# Computed substitutions in an antibody Fv against a STAS/SEC14 domain-containing protein

The target is a STAS/SEC14 domain-containing protein from a Verrucomicrobiota bacterium.

Target sequence: MMNPEPIEYTLRSYPRFPRYWYYPKFRLATWHPTGVLTDAVADQIIEFIEMQEHDQDELFDRYTDFSGLTKVRLKVNHIFEIARRRRSAREPVNSAFFADQPVTLSIAKMYEGLMERAMITVRVFEKRETAAEWLDVPLQILYPPSKKK

Starting Fv, numbered sequentially along each chain, with binder residues marked H: or L: and target residues left unprefixed: VH: EVQLQESGPSLVKPSQTLSLTCSVTGDSVSRKSWSWIRKFPGNKLEYMGYIFNAGVTIYHPSLKSRISITRDTSKNQYYLQLNSVTTEDTATYYCASTRLDVWGAGTTVTVSS VL: DIVLTQSPATLSVTPGDSVSLSCRASQSRNFRKHWYQQKSHESPRLLIKYVNILESGIPSRFSGSGSGTDFTLSINSVETEDFGMYFCQQEKGSLKTFGGGTKLEIK

In silico complex, binder last:
């Protein structure tokens, strides 16, 4: 069983923050952030996603893996602002969040609720297997890609 | 405004390679993803594949052994090659944006001895 | 592999009639379902994207609907320029599949 080849993107301003992988065969973008998720980091990720939406000629689904975060320092009002901004999207896509810790699960569930009936369909999963089933993708690509020398 | 135009032979003999060119104006061939589609006699459409803006190609599984899609950024063109053609490859061939919202005029290719 | 079954194969109508064209997918629950028109000697033209979103420049007499594996193109009050072929199309990942088409012809 071969993993499809992803295309790797790096946030230029914050090289220590999560890399973005794009899987053309599945039209799926994946993030596996680690460390601390702040308002500023979230804003940069959203700006990058919106740039890719402008530059990509096909819609793509999203998978965000919160299992590598050690802390979340997002203000509730900022999550509301992100949701308001992202509800302006006009074309339907799926956005899956994987969260296996109480704090990250609570935040993902808040965002899921705020995005209810938006064109971006947000769902939160406590298991990678159920996220893979919902996205209709191989489970293996939902794990962080291995780095090779 | 993006415009697409197919060019190539109208007649190809069985077992030969079909080669078509799509000339792109109004956008860069390397900035977007571009597709080939064909319409058979009897009005059946088949999506053949595309080349992604990073240069990765995706092909319809039934064609994977015979098809190649490539591009030339300096000429702002992308290409279709279909090897070992038979009379069943007789069709009108279209280039299109991958969203299929912009199409070329189409070029009819007959495979006949 | 997804198979799209369009019905009817041919629909004969008088201008002014309202019609519906059906497409059934063998599988898939996604929203990536689209409709195209192709008139004689022309390229296909996108009409409806993502089940029910009207493409820019397409007359409002065209509309789309659907749920699950079934989706429908509706034309309210057919005009003479509407006669031709109509194709449904669905995506699963990067794979794209077309239906067999419905011919809309003058009665």
């Amino acid at each position: 069983m071969m993993n499809p080849e992803p295309i790797e993107y790096t946030l230029r301003s914050y090289p220590r923050f999560p890399r973005y992988w794009y899987y053309p065969k599945f039209r799926l973008a994946t993030w596996h952030p680690t460390g601390v998720l702040t308002d500023a980091v979230a804003d940069q990720i959203i700006e990058f996603i919106e740039m890719q939406e402008h530059d990509q000629d096909e819609l793509f689904d999203r998978y965000t893996d919160f299992s590598g975060l050690t802390k979340v320092r997002l203000k509730v009002n900022h999550i509301f602002e992100i949701a308001r901004r992202r509800r302006s999207a006009r074309e339907p896509v799926n956005s899956a969040f994987f969260a296996d810790q109480p704090v990250t699960l609570s935040i993902a569930k808040m965002y899921e609720g705020l995005m209810e009936r938006a064109m971006i369909t947000v769902r939160v999963f406590e298991k990678r297997e159920t996220a893979a089933e919902w996205l209709d993708v191989p489970l293996q690509i939902l794990y962080p890609p291995s780095k090779k020398k | 405004e993006v415009q697409l135009q197919e060019s190539g032979p109208s007649l190809v003999k069985p077992s030969q390679t079909l080669s078509l060119t799509c000339s792109v104006t109004g956008d860069s061939v390397s900035r977007k993803s571009w597709s080939w589609i064909r319409k058979f006699p009897g009005n059946k459409l088949e999506y053949m594949g595309y080349i992604f803006n990073a240069g990765v190609t995706i092909y319809h599984p039934s064609l994977k052994s015979r098809i190649s899609i490539t591009r030339d950024t300096s000429k702002n063109q992308y290409y279709l090659q279909l090897n070992s053609v038979t009379t069943e490859d007789t069709a009108t061939y279209y280039c299109a944006s991958t969203r299929l919202d912009v199409w070329g005029a189409g070029t009819t290719v007959t495979v006949s001895s | 592999d997804i198979v799209l079954t369009q019905s009817p194969a041919t629909l004969s109508v008088t201008p002014g009639d309202s019609v519906s064209l059906s497409c059934r997918a063998s599988q898939s629950r996604n929203f990536r379902k689209h409709w195209y028109q192709q008139k004689s000697h022309e390229s296909p033209r996108l009409l409806i994207k993502y089940v029910n979103i009207l493409e820019s420049g397409i007359p409002s007499r065209f509309s789309g609907s659907g749920s699950g594996t079934d989706f429908t193109l509706s034309i309210n009050s057919v005009e003479t320029e509407d006669f031709g072929m109509y194709f449904c199309q669905q995506e699963k990942g990067s794979l794209k599949t077309f239906g067999g088409g419905t011919k809309l012809e003058i009665k």

Everything below is computed, not measured: the structures are predicted, and each outcome is a model's judgement of the interface with no assay behind it.

1. The first mutant, H:N53K/L:R32K/L:N52K, changes three loop positions of the starting Fv, which serves as the first reference. H:Asn53, in CDR-H2, only grazes Gln56. L:Arg32, in CDR-L1, forms a salt bridge with Asp61 but also lies against the like-charged Arg27. L:Asn52, in CDR-L2, has no steady contact. The mutant outperforms the reference in silico and replaces it, so all three lysines are carried forward. H:Lys53 now lies near Asp55 and Asp57, L:Lys32 touches Asp61 lightly, and L:Lys52 remains without a steady contact. Added positive charge near acidic residues may help, but the three substitutions are not separated.

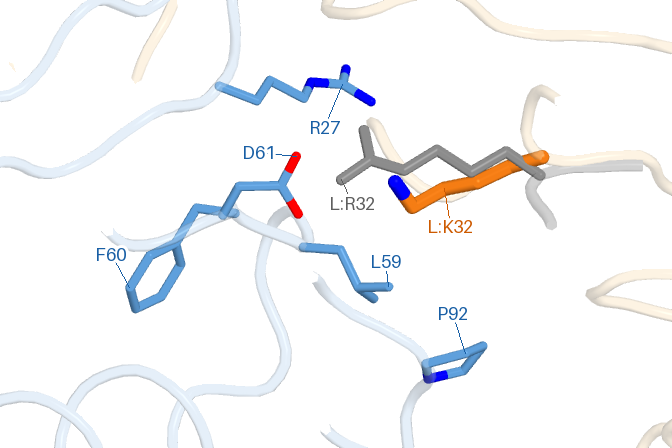
Close-up of L:R32K, with the old side chain gray, the new one orange, and target residues Arg27, Leu59, Phe60, Asp61 and Pro92 blue. Here and below, any dashes link polar atoms that lie close in one sampled model; the text goes by what most predictions agree on, which may be fewer bonds.

2. The next mutant is H:Y50I/L:G93E. The side chain of H:Tyr50, in CDR-H2, hydrogen-bonds to the backbone of Pro24, while L:Gly93, in CDR-L3, sits lightly against Lys25, Phe26 and Arg27. The calculation strongly disfavors the pair, and the reference stands. H:Ile50 has no steady contact. L:Glu93 gains a salt bridge with Lys25 and packs against Lys25 and Phe26, yet this does not rescue the design. Isoleucine's side chain cannot hydrogen-bond, which may contribute, though the glutamate's share is unknown.

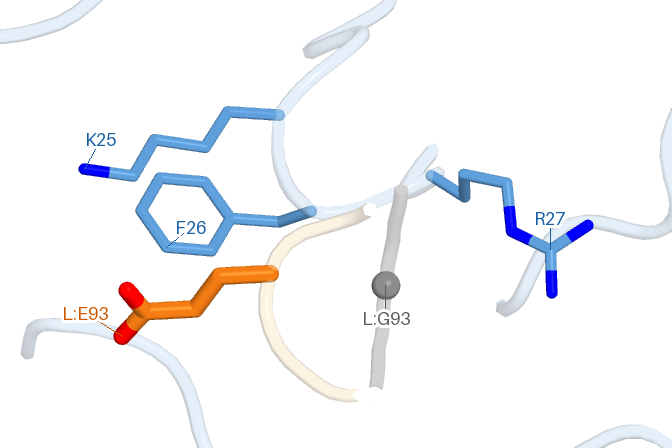
Close-up of L:G93E with target residues Lys25, Phe26 and Arg27.

3. H:K53W acts alone on one of the new lysines, which lies lightly near Asp55 and Asp57. It brings a predicted loss, and H:Lys53 is kept. The tryptophan finds no steady contact with the target. A likely reason is that a large, uncharged aromatic ring gives up the positive charge that suits these two acids.

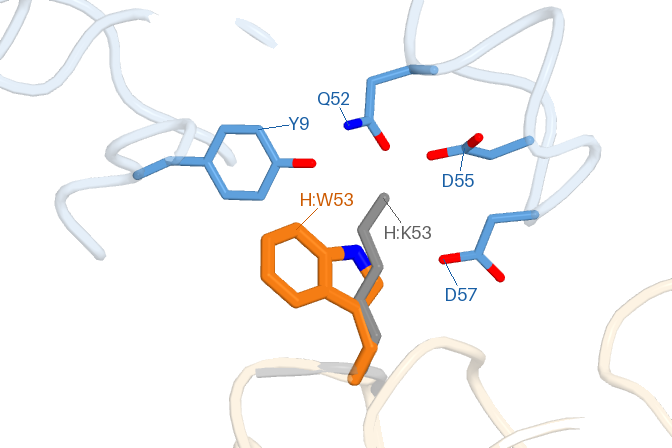
Close-up of H:K53W with target residues Tyr9, Gln52, Asp55 and Asp57.

4. H:F52H, also a single substitution, changes a CDR-H2 phenylalanine that packs against Ile7, Tyr22, Pro24 and Glu58. The mutant is favored by the calculation and becomes the reference, carrying H:His52 forward. The histidine still packs against Tyr22 and now hydrogen-bonds to Glu58. Elsewhere, H:Lys53 forms a salt bridge with Asp55, and the side chain of L:Ser94 hydrogen-bonds to the backbone of Pro24. Histidine is aromatic yet polar, so it probably suits a spot where a tyrosine and an acid lie side by side.

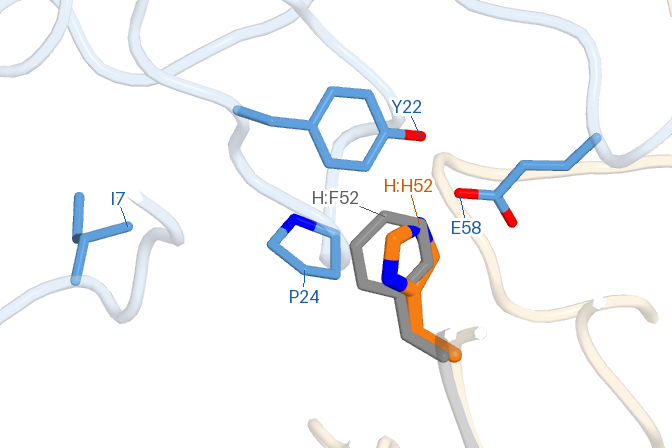
Close-up of H:F52H with target residues Ile7, Tyr22, Pro24 and Glu58.

5. H:I58S/L:F31L trims two hydrophobic side chains. H:Ile58, in CDR-H2, packs against Pro24 and Lys25; L:Phe31, in CDR-L1, packs against Pro92, Val93 and Asn94. The mutant is predicted to diminish binding by a large margin, and neither substitution is kept. H:Ser58 retains only Pro24, and L:Leu31 has no steady contact. L:Ser94 also loses its hydrogen bond to the Pro24 backbone, while L:Lys92 gains a salt bridge with Asp136. Lost hydrophobic packing is the probable cause, but its division between the two positions is unresolved.

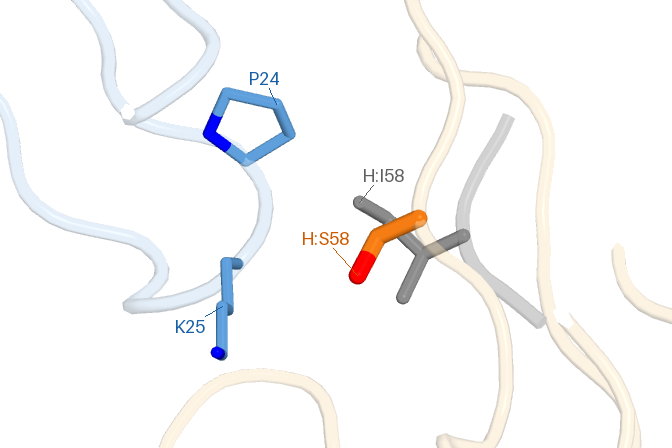
Close-up of H:I58S with target residues Pro24 and Lys25.

6. H:A54S/H:I58V makes two small changes in CDR-H2. H:Ala54 packs against Thr10, and H:Ile58 against Pro24 and Lys25. The pair is predicted to boost binding, so both substitutions enter the new reference. Each new residue keeps the contacts of the old one, and H:His52 now packs against Pro24 as well, although H:Lys53 loses its salt bridge with Asp55. The listed contacts barely explain the gain; a modest change in size or polarity may ease the fit, with neither substitution singled out.

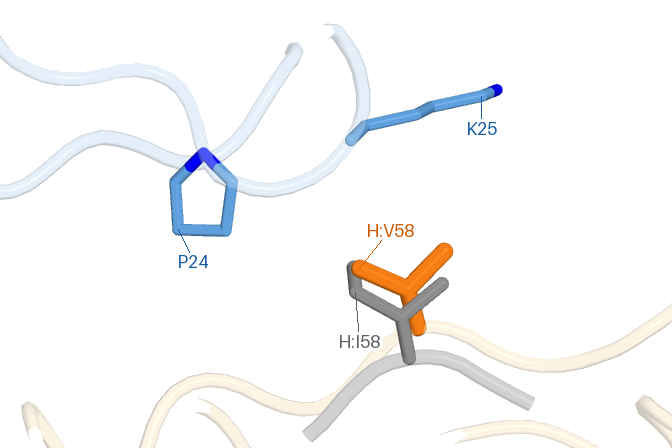
Close-up of H:I58V with target residues Pro24 and Lys25.

7. H:K32V/H:Y50L/H:S54N spans two heavy-chain loops. H:Lys32, in CDR-H1, packs against Asp57. H:Tyr50 hydrogen-bonds to Glu58 and to the backbone of Pro24, and also packs against Glu58. H:Ser54 packs against Thr10. The trio underperforms in silico, leaving the reference as it was. H:Val32 still packs against Asp57, H:Leu50 has no steady contact, and H:Asn54 only brushes Pro24. Removing the tyrosine's hydrogen bonds and the lysine's charge could both matter, but the mutant cannot apportion the loss.

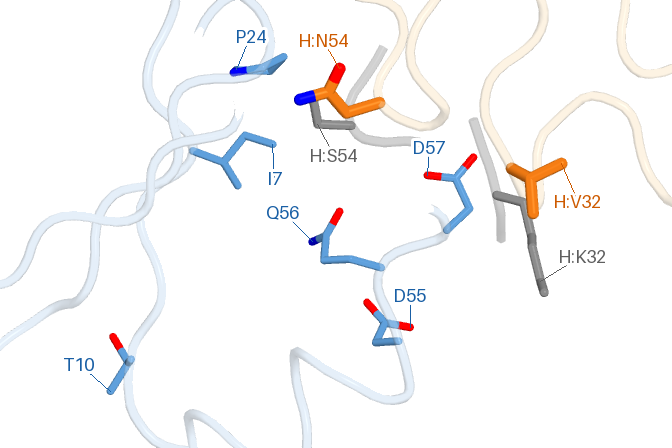
Close-up of H:K32V and H:S54N with target residues Ile7, Thr10, Pro24, Asp55, Gln56 and Asp57.

8. H:R99L/L:F31R pairs a CDR-H3 change with one in CDR-L1. H:Arg99 packs against Gln56, Asp57 and Leu59, and its side chain hydrogen-bonds to the backbone of Asp57; L:Phe31 packs against Pro92, Val93 and Asn94. A predicted loss follows, and both original residues stay. H:Leu99 packs against Asp57 and Glu58 without a hydrogen bond. L:Arg31 keeps Pro92 and hydrogen-bonds to Thr121 and to the backbones of Val93 and Met119. Leucine's lack of charge and polarity beside acidic residues is one plausible reason, with the arginine's effect not isolated.

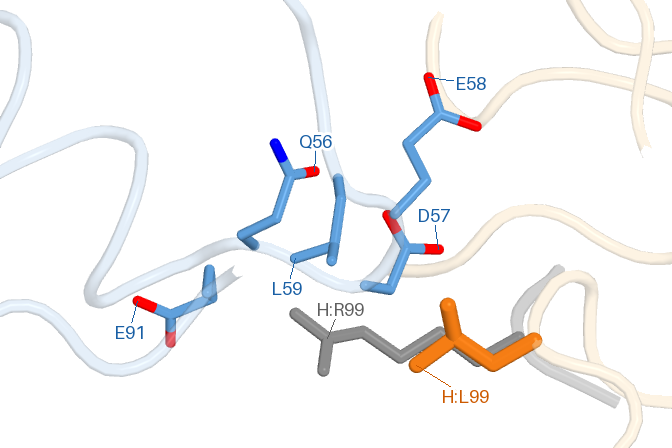
Close-up of H:R99L with target residues Gln56, Asp57, Glu58, Leu59 and Glu91.

9. L:K32E/L:K96D turns two light-chain lysines into acids. L:Lys32 forms a salt bridge with Asp61, whereas L:Lys96, in CDR-L3, lies near the like-charged Arg27. The calculation disfavors this mutant by a wide margin, and the lysines remain. Neither new side chain is placed reliably, so there are no new contacts to interpret. Glutamate would be expected to repel Asp61, which may account for part of the loss; the role of L:Asp96 is unclear.

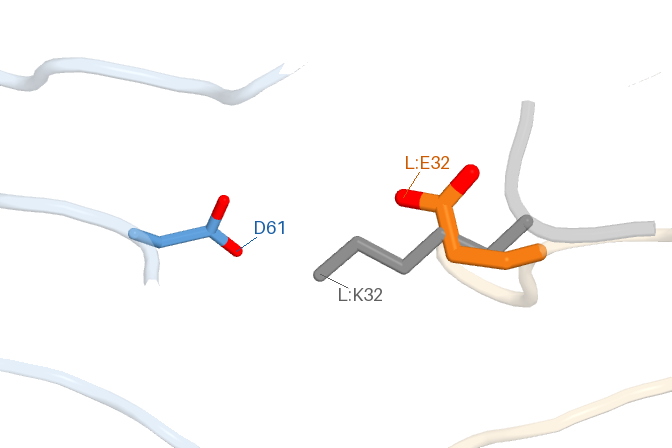
Close-up of L:K32E, laid onto the earlier design's pose, with target residue Asp61.

10. H:T98I/L:F31R tests another CDR-H3 change alongside the arginine at L:31. H:Thr98 packs against Asp57 and Glu58, and L:Phe31 against Pro92, Val93 and Asn94. The result is a large predicted loss, with no change to the reference. H:Ile98 keeps both of its predecessor's contacts. L:Arg31 packs against Pro92 and hydrogen-bonds to Asn94, Thr121 and the backbone of Val93, but H:Tyr50 loses its contacts with Glu58. Trading aromatic packing for a charged side chain may be unfavorable, although isoleucine beside two acids could also contribute.

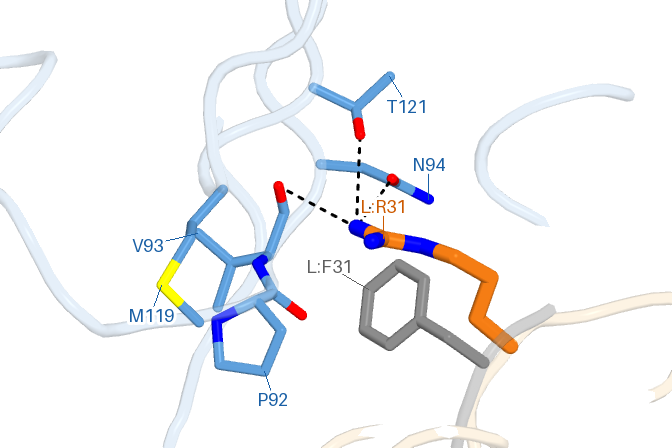
Close-up of L:F31R with target residues Pro92, Val93, Asn94, Met119 and Thr121.

11. L:G93S is a single substitution at a glycine whose backbone hydrogen-bonds to Arg27. The mutant underperforms the reference in silico, and glycine is retained. L:Ser93 preserves that backbone hydrogen bond and packs against Phe26, while L:Phe31 loses its packing against Pro92, Val93 and Asn94. Even a small added side chain may therefore disturb how the light chain settles here.

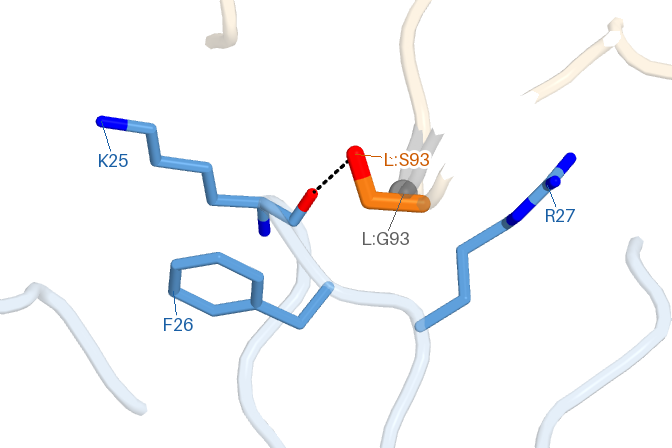
Close-up of L:G93S with target residues Lys25, Phe26 and Arg27.

12. H:V56Y/L:K32N/L:G93Y changes three positions. H:Val56, in CDR-H2, packs against Glu8 and Pro24; L:Lys32 forms its salt bridge with Asp61; the backbone of L:Gly93 hydrogen-bonds to Arg27. The mutant is strongly disfavored by the calculation and is set aside. H:Tyr56 packs against Glu5, Pro6, Ile7 and Pro24, and L:Tyr93 gains packing and hydrogen bonds at Asp136. L:Asn32 makes only slight contacts. The added contacts do not explain the loss; the missing salt bridge to Asp61 may be part of it.

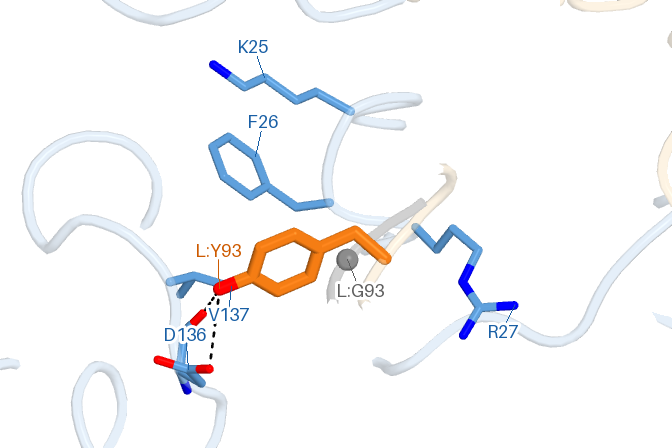
Close-up of L:G93Y with target residues Lys25, Phe26, Arg27, Asp136 and Val137.

13. H:K32N alone replaces the CDR-H1 lysine that packs against Asp57. The calculation predicts a loss, and the lysine stays. H:Asn32 only skims Asp57. New contacts appear elsewhere, including a hydrogen bond from H:His52 to Gln56 and a salt bridge from L:Lys96 to Glu58, while H:Tyr50 loses Glu58. Asparagine is polar but neutral, so the missing positive charge beside Asp57 is a reasonable explanation.

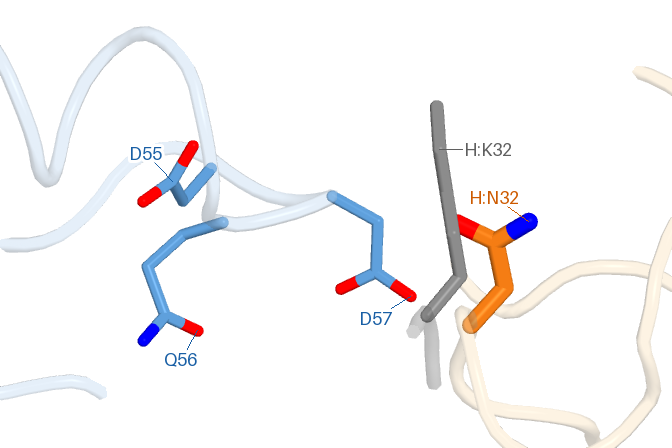
Close-up of H:K32N with target residues Asp55, Gln56 and Asp57.

14. H:K53P/L:F31N alters one loop on each chain. H:Lys53 now hydrogen-bonds to Gln52, and L:Phe31 packs against Pro92, Val93 and Asn94. Predicted binding falls far below that of the reference, which is unchanged. H:Pro53 has no steady contact, and L:Asn31 scarcely reaches Pro92. H:Ser33 also loses its hydrogen bonds to Asp57, and H:Tyr50 its contacts with Glu58. Proline lacks the lysine's charge and asparagine lacks the aromatic ring, so either could be responsible.

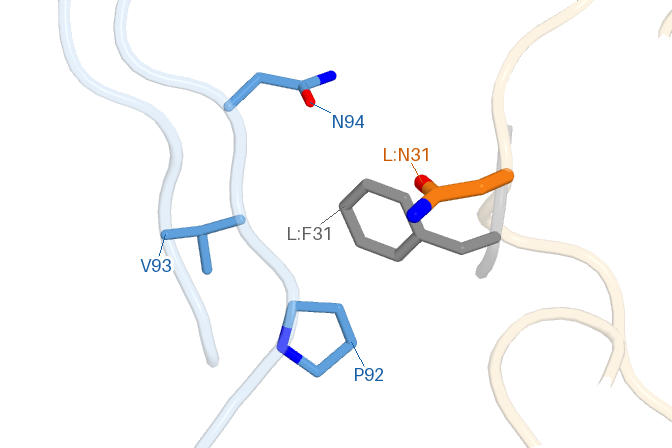
Close-up of L:F31N with target residues Pro92, Val93 and Asn94.

15. L:E91Q changes a single CDR-L3 residue, a glutamate in a salt bridge with Arg27. This lone substitution carries a large predicted loss, and glutamate is kept. L:Gln91 makes only faint contact with Arg27 and Glu58. L:Arg29 gains a salt bridge with Asp136, but H:Tyr50 loses its contacts with Glu58. Glutamine is similar in size but neutral, so the likely reason is the lost negative charge opposite Arg27.

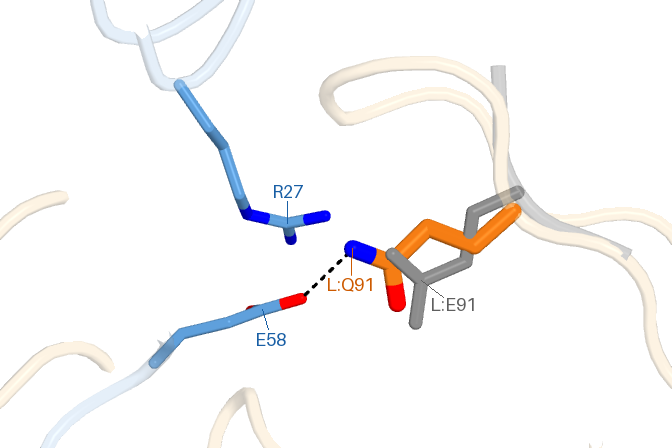
Close-up of L:E91Q with target residues Arg27 and Glu58.

16. H:K53R/L:G93D/L:S94I combines one heavy-chain and two light-chain substitutions. H:Lys53 hydrogen-bonds to Gln52, and the backbone of L:Gly93 to Arg27. L:Ser94 packs against Lys25 and Arg27, shares a backbone-to-backbone hydrogen bond with Lys25, and uses its side chain to hydrogen-bond to the backbones of Pro24 and Lys25. The trio underperforms badly in silico and is not adopted. H:Arg53 keeps Gln52 and adds a salt bridge with Asp57; L:Asp93 keeps the backbone bond and packs against Phe26. L:Ile94 retains the packing and backbone bond but cannot replace the side-chain hydrogen bonds, a possible cause that remains unisolated.

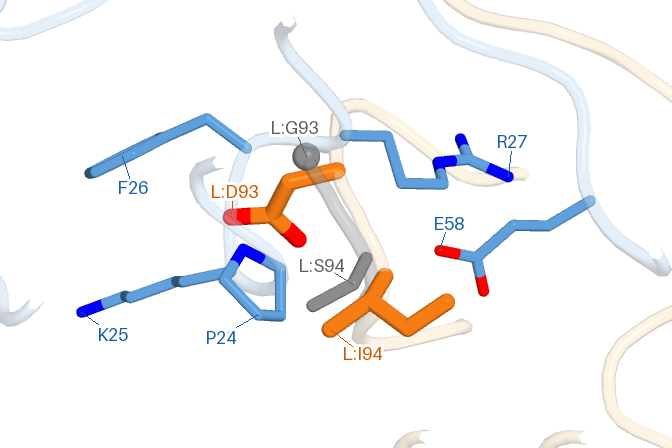
Close-up of L:S94I and L:G93D with target residues Pro24, Lys25, Phe26, Arg27 and Glu58.

The overall best is the mutant from paragraph 6, predicted to be far better than the starting Fv. It carries H:F52H/H:N53K/H:A54S/H:I58V/L:R32K/L:N52K.

Final Fv, VH and VL: VH: EVQLQESGPSLVKPSQTLSLTCSVTGDSVSRKSWSWIRKFPGNKLEYMGYIHKSGVTVYHPSLKSRISITRDTSKNQYYLQLNSVTTEDTATYYCASTRLDVWGAGTTVTVSS VL: DIVLTQSPATLSVTPGDSVSLSCRASQSRNFKKHWYQQKSHESPRLLIKYVKILESGIPSRFSGSGSGTDFTLSINSVETEDFGMYFCQQEKGSLKTFGGGTKLEIK

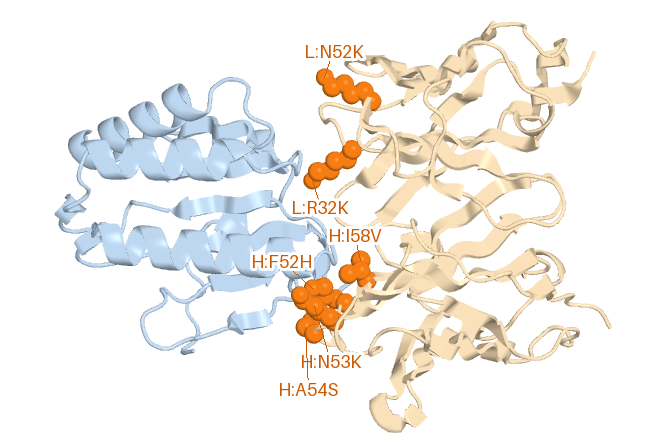
The whole final complex, with the target pale blue, the binder pale orange, and the side chains that differ from the start shown as orange spheres.

## What this target wants from a binder

The predictions favor matching charge to a mixed surface. Around Asp55, Asp57 and Asp61, they favor positive side chains: lysine at H:32 and H:53 is supported by single substitutions, while lysine at L:32 rests on combined ones. Opposite Arg27, L:Glu91 has clear support, since merely neutralizing it is costly.

In CDR-H2, histidine at H:52 is favored over phenylalanine beside Tyr22 and Pro24. A small serine at H:54 and a compact hydrophobic residue at H:58 belong to the best design, though their gain came jointly. Tyrosine at H:50 offers hydrogen bonds that isoleucine and leucine cannot; both replacements failed only in combinations.

On the light chain, an aromatic residue at L:31 suits Pro92, Val93 and Asn94. Leucine, arginine and asparagine all appeared in disfavored mutants, always with a partner. Glycine is the safest choice at L:93: serine alone is disfavored, and the larger glutamate, tyrosine and aspartate fared badly in company. Serine at L:94 can hydrogen-bond to the target backbone, but its value is not isolated.

The predictions advise against acids facing Asp61, neutral replacements for the key charged residues, and added bulk at L:93. They also caution that extra contacts alone do not ensure a better predicted design.